# Nanobody variants against 5-hydroxyisourate hydrolase

The starting design is a 126-residue nanobody (VHH) that rests all three CDR loops on strands and neighbouring loops of 5-hydroxyisourate hydrolase.

Target sequence: MGRLTTHVLDTANGCPAAGMQLRLYRHAEALELLISTETNADGRVDQLLLSDDTFVAGRYQLHFDVAAYFRARGHALAEPAFLDVVTLAFGLADEPHYHVPLLVSPWSYSTYRGS

Starting nanobody: EVQLVESGGGLVQPGGSLRLSCAASGFKFGLRFMSWVRQAPGKGLEWIGRIEVNGNTAYNPSLKSLVTISRDNSKNTLYLQMNSLRAEDTATYYCAREVVKVTGDPYTHRSTIDYWGQGTTVTVSS

The predicted pose of the binder on its target:
């Protein structure tokens, strides 16, 4: 019984990061893909990343295609880009809701456990 | 033990429709990618498509207009709906569990099938 959500804010342009590709992996012996999706106009995903019947405690990673997003917005990025695919590695335990947001620009990012 | 058991195969006339089912057991079905693969007599394996944990699907482009993959996680059941069937769709259809892993390059994935069903035969003939 639990939920996993995310929200991506584009701090370089002061807006939600719409249309950013992201992937959720279970971190077992290897990274196994669970979900491949993209952010909506609000910088969120339309379906929960994990919910009640798919929520399992364990180790996970979220991968965000940050360079591709900023290039699509017209930013001139270096090759290779400084931030390319931003990876967040985290654990899910017995809390009812885990919110794992990303605040990101071409040069920096941060995350925190929201509520 | 992991088991995948297909059903719903049989003889169907050209232009007909058929829905195949796959009953899964021995693992947490809702957390796994599932796929359908077929093999026509005397030919190699042809990947039809996959359905992900959240219900998103990916299809072989050559078959996309003919098939729909769905799942019912409450029944641990995978489905393949096929429409407008033709003689070339005669094949053994396999339910499969697909694992997609990151390879050495973090941007690339490799898909493998770690369990197969026994298959169900579909014959399209007038």
């Amino acid at each position: 019984m639990g939920r996993l959500t995310t929200h991506v804010l584009d701090t370089a342009n002061g807006c939600p990061a719409a249309g950013m590709q992201l992937r959720l992996y279970r971190h077992a012996e290897a990274l196994e893909l669970l979900i491949s999706t993209e952010t909506n106009a609000d910088g969120r995903v339309d379906q929960l990343l994990l919910s009640d019947d798919t929520f399992v405690a364990g180790r996970y990673q979220l991968h965000f295609d940050v360079a591709a997003y900023f290039r699509a917005r017209g930013h001139a990025l270096a090759e290779p880009a400084f931030l390319d695919v931003v990876t967040l590695a985290f654990g899910l335990a017995d809390e009812p809701h885990y919110h794992v947001p990303l605040l990101v620009s071409p040069w920096s990012y941060s995350t925190y456990r929201g509520s | 033990e992991v088991q995948l058991v297909e059903s719903g195969g049989g003889l169907v006339q050209p232009g007909g429709s058929l829905r195949l089912s796959c009953a899964a057991s021995g693992f947490k079905f809702g957390l796994r990618f599932m796929s359908w693969v077929r093999q026509a007599p005397g030919k190699g394996l042809e990947w039809i498509g996959r359905i992900e944990v959240n219900g998103n699907t990916a299809y072989n482009p050559s078959l996309k207009s003919l098939v729909t993959i769905s799942r019912d996680n409450s029944k641990n059941t995978l489905y393949l709906q096929m429409n407008s069937l033709r003689a070339e769709d005669t094949a053994t259809y396999y339910c499969a569990r697909e694992v997609v892993k990151v390879t050495g390059d973090p941007y690339t994935h490799r898909s493998t099938i770690d369990y197969w069903g026994q298959g169900t035969t579909v014959t399209v003939s007038s």

Numbering is sequential along each chain and follows no antibody scheme. In CDR3, V100 and V102 form backbone hydrogen bonds with the target's L33 and L31, while Y107 and H109 hydrogen-bond to its D84 and Y25. In CDR1, F33 covers target L33 and L34, and L31 meets target T54 and V56. CDR2 lies against target I35 and T54. All structures and effects on binding described here are computed, not measured.

## Trial 1: F33E

F33E brings a large predicted loss against the start. The CDR1 phenylalanine lies on target L33 and L34, whereas the glutamate variant cannot be placed reliably. A charge probably suits these leucines poorly. The start remains the running best.

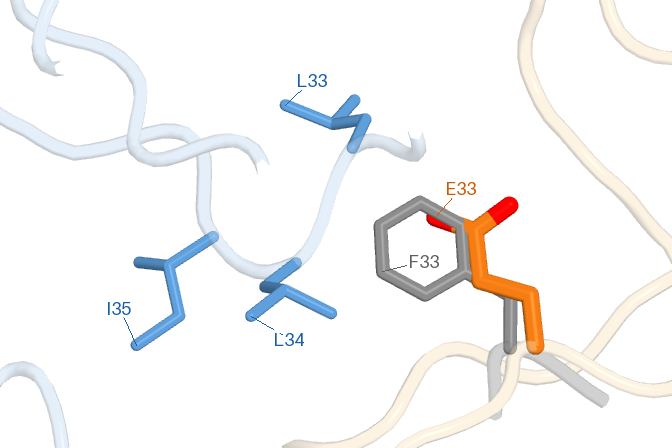
F33E beside target L33, L34 and I35, with the old side chain gray, the new one orange and target residues blue. Only one of the repeated predictions is pictured each time, with dashes for its possible hydrogen bonds; the description keeps to bonds found in a majority of the models.

## Trial 2: F33W+N54Q

F33W+N54Q is predicted to bind better and becomes the running best. W33 stays on target L33 and hydrogen-bonds to the L34 backbone. In CDR2, the longer Q54 keeps target I35, reaches Q47 and hydrogen-bonds to the L48 backbone. Either new bond could contribute, but nearby contacts also shift, and neither edit is tested alone.

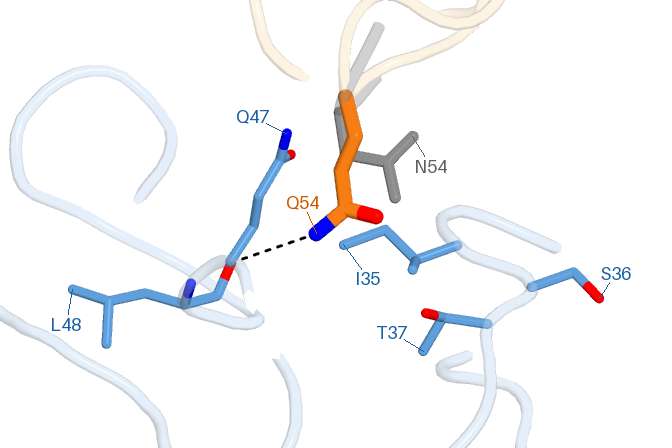
N54Q with target I35, Q47 and L48.

## Trial 3: K28T

K28T leaves predicted affinity about the same and is not kept. Lysine and threonine both touch target V56 from CDR1, suggesting that this contact needs neither length nor charge.

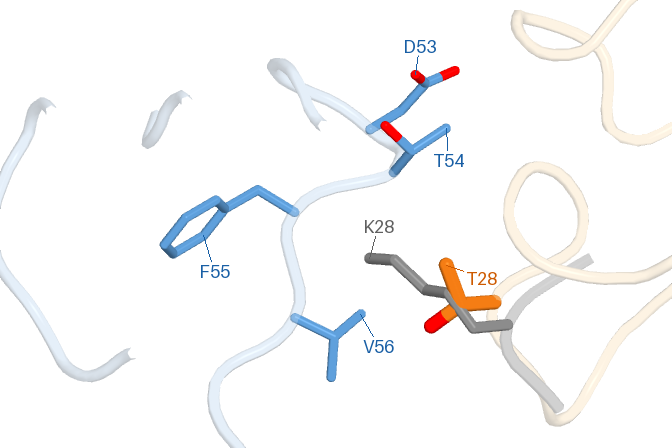
K28T near target T54 and V56.

## Trial 4: Y107L

Y107L makes little difference to predicted binding, so tyrosine stays. Its ring contacts target D65 and V85, and it hydrogen-bonds to D84, while leucine finds no lasting partner. Those contacts apparently add little overall.

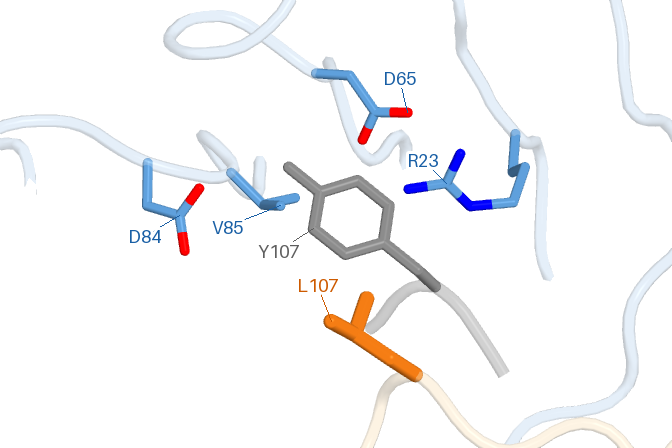
Y107L with target D65, D84 and V85.

## Trial 5: W33F+V102L

W33F+V102L yields a predicted gain, making the running best the start plus N54Q+V102L. The restored F33 trades tryptophan's hydrogen bond for packing against target L34. Like valine, L102 sits against target Y25 and L31, and it recovers a backbone bond to L31 missing from the previous running best. Leucine may fill this hydrophobic spot better, though its share of the gain is unknown.

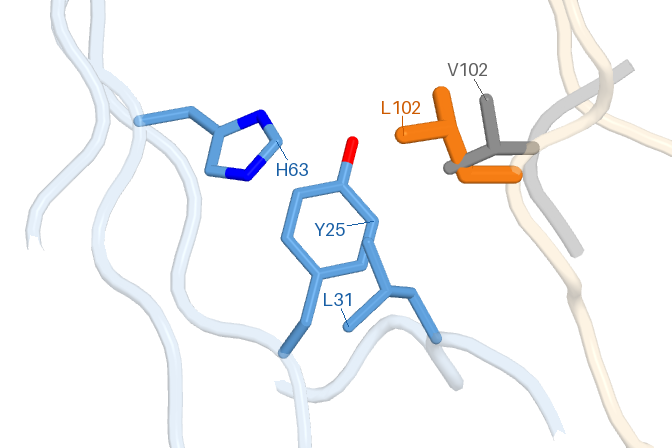
V102L beside target Y25, L31 and H63.

## Trial 6: K28V+Y107N

With K28V+Y107N, predicted affinity is essentially unchanged, and neither edit is retained. V28 preserves the contact with target V56. N107 leaves target D84 and V85 and hydrogen-bonds to R23 instead. Both positions again look tolerant.

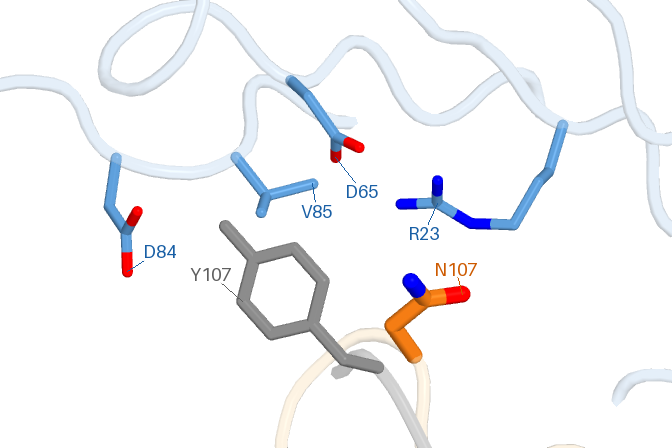
Y107N among target R23, D84 and V85.

## Trial 7: V53I+L102W

V53I+L102W is predicted to bind about as well as the running best, which stands. Binder residue 53 shifts from target I35 to L34. W102 keeps leucine's contacts and also reaches target H63, so there seems to be room for a larger ring, without evident benefit in this pair.

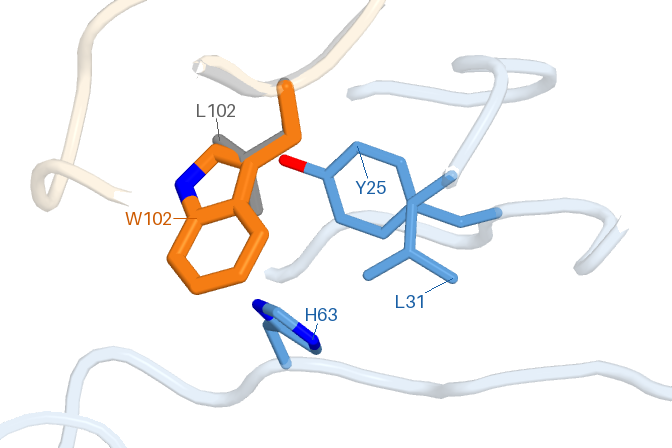
L102W with target Y25, L31 and H63.

## Trial 8: L31Q+H109V

L31Q+H109V is expected to hurt binding and is dropped. Q31 gives up leucine's packing with target L34 and T54 while hydrogen-bonding to R26, Y60 and the T54 backbone. V109 loses histidine's hold on target Y25 and L33, including the hydrogen bond to Y25. The new polar contacts may not repay the cost of shedding water, but either edit could be responsible.

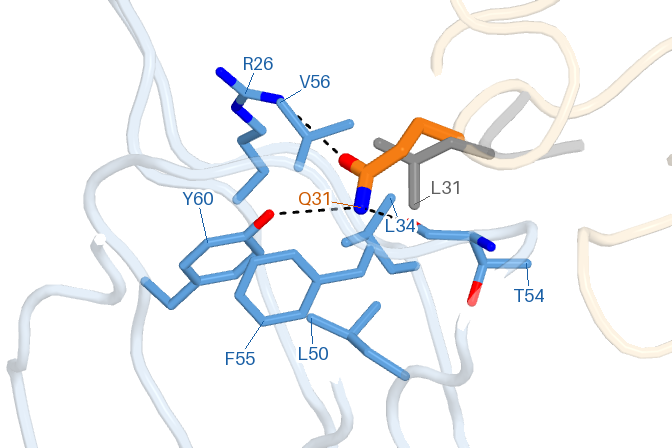
L31Q among target R26, L34, T54, V56 and Y60.

## Trial 9: L31Y+L102I

Predicted affinity is lower with L31Y+L102I, so both leucines stay. Y31 keeps target L34 and V56, loses T54, meets R26 and hydrogen-bonds to Y60. I102 has the same partners as leucine. The contacts do not readily explain the loss; tyrosine's bulk or isoleucine's branching may fit less well.

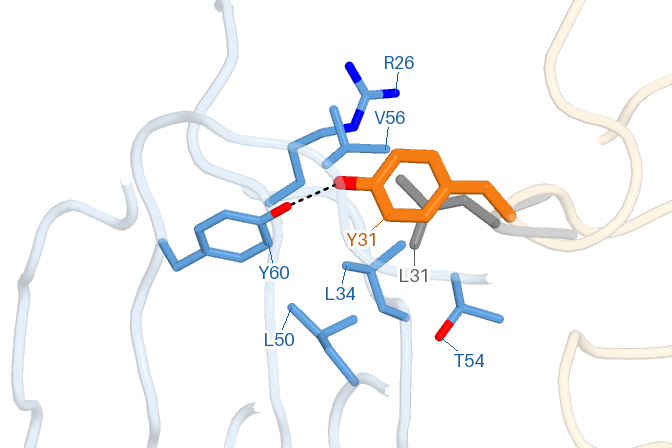
L31Y with target R26, L34, V56 and Y60.

## Trial 10: G30A

G30A is predicted to improve binding and joins N54Q+V102L in the running best. Glycine and alanine both only graze target T54, and binder V53 loses its contact with target I35, so the contacts offer no explanation. Alanine allows fewer backbone conformations and may steady CDR1.

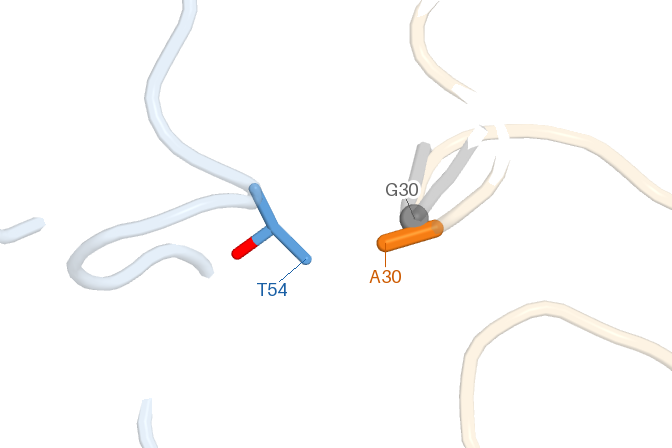
G30A near target T54.

## Trial 11: F33Y+H109D

F33Y+H109D is predicted to bind far worse and is discarded. Y33 retains target L33 and L34 and adds a hydrogen bond to the L34 backbone. D109 still bonds to target Y25 but no longer touches L33, and binder R32 loses its salt bridge to target E32. Partly burying a carboxylate or hydroxyl could be costly, though the two effects cannot be separated.

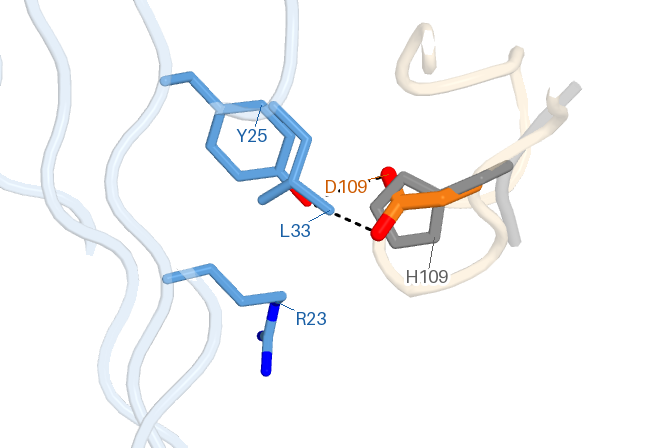
H109D beside target R23, Y25 and L33.

## Trial 12: F33E

F33E, now made on the current running best, again causes a large predicted loss and is rejected. With the ring gone from target L33 and L34, no dependable binding arrangement emerges. The edits gathered elsewhere evidently cannot compensate.

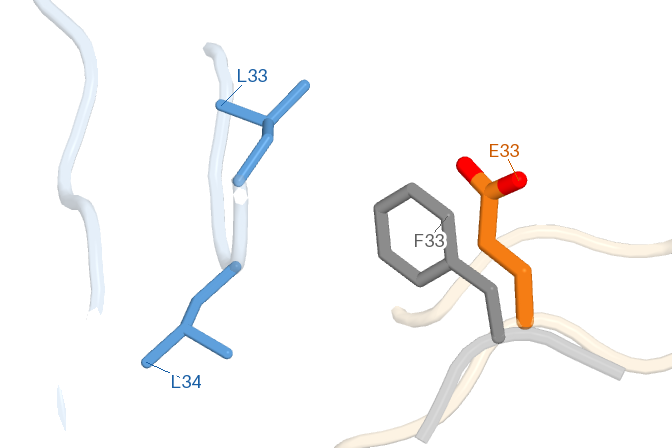
F33E with target L33 and L34.

## Trial 13: K28T+T108S

K28T+T108S is predicted to be roughly neutral and is not carried forward. T28 touches target V56 as lysine does. Neither threonine nor serine at CDR3 position 108 engages the target consistently, which fits the lack of effect.

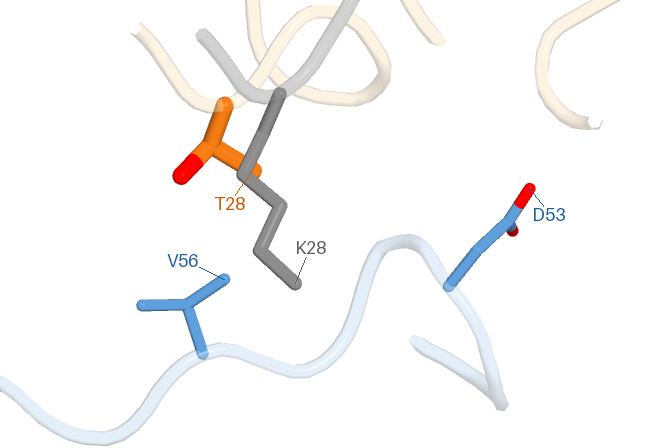
K28T near target D53 and V56.

## Trial 14: V99H+V100Y

V99H+V100Y is predicted to impair binding severely, and both valines remain. H99 still lies against target E32, and Y100 keeps the packing and backbone bond with target L33. These unchanged contacts leave the loss unexplained. One possibility is that compact, β-branched valines better support this strand-like stretch of CDR3.

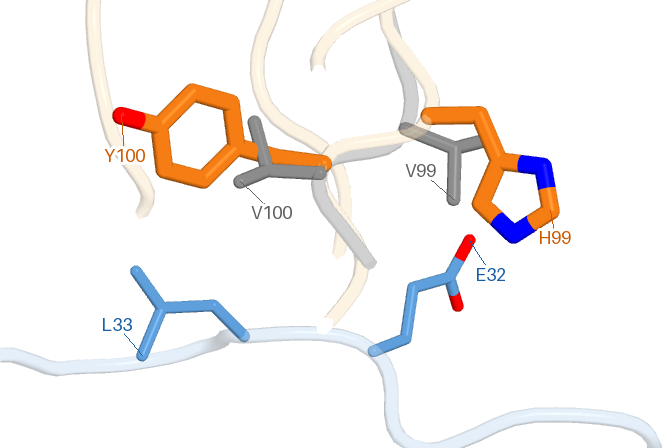
V99H+V100Y alongside target E32 and L33.

## Trial 15: V99D+Y107R

V99D+Y107R gives a predicted loss, leaving the running best in place. D99 replaces valine's packing against target E32 with a nearby like charge. R107 swaps tyrosine's contacts for salt bridges to target D65 and D84, but also approaches the positive R23. Repulsion at either site may outweigh the bridges.

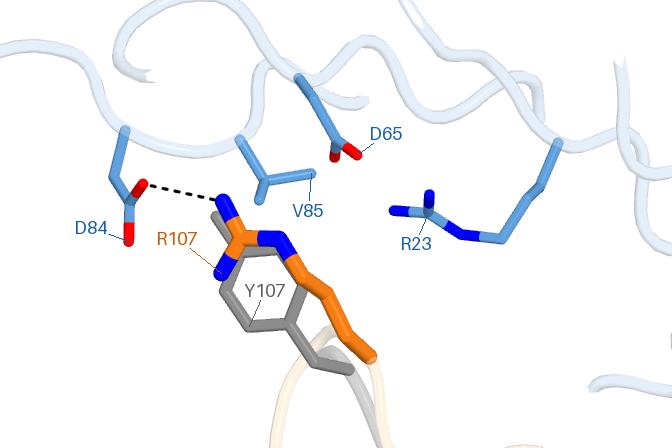
Y107R among target R23, D65 and D84.

## The overall best design

The best variant is the start plus G30A+N54Q+V102L, and its predicted affinity is far higher than the start's. Its interface is modelled with confidence.

Final sequence: EVQLVESGGGLVQPGGSLRLSCAASGFKFALRFMSWVRQAPGKGLEWIGRIEVQGNTAYNPSLKSLVTISRDNSKNTLYLQMNSLRAEDTATYYCAREVVKLTGDPYTHRSTIDYWGQGTTVTVSS

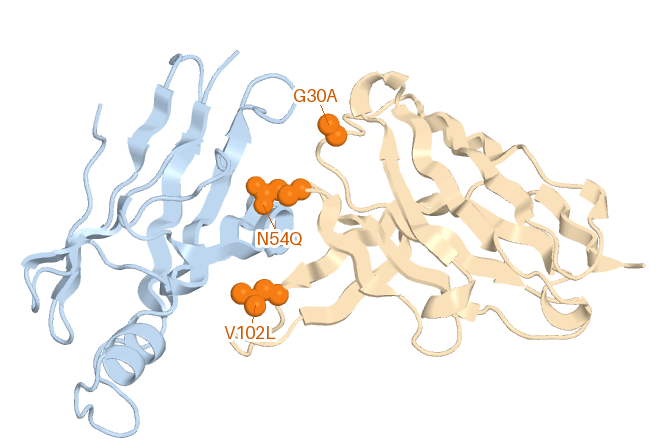
The whole final complex, with the target pale blue, the binder pale orange and side chains that differ from the start as orange spheres.

## What this target wants from a binder

The predictions favor hydrophobic packing along the target strand from L31 to I35, with backbone hydrogen bonds from binder positions 100 and 102. On the binder, they favor an aromatic ring at 33 (phenylalanine in the best design), leucines at 31 and 102, compact valines at 99 and 100, glutamine at 54, and histidine at 109 against target Y25. Most of these preferences rest on paired edits. Alanine at 30 is expected to help on its own, and binder R32 supplies a positive partner for target E32.

Binder positions 28, 107 and 108 appear more forgiving. The clearest thing to avoid is glutamate at 33. Aspartate at 99 or 109, rings at both 99 and 100, and glutamine or tyrosine at 31 also accompany predicted losses, sometimes despite new hydrogen bonds or salt bridges.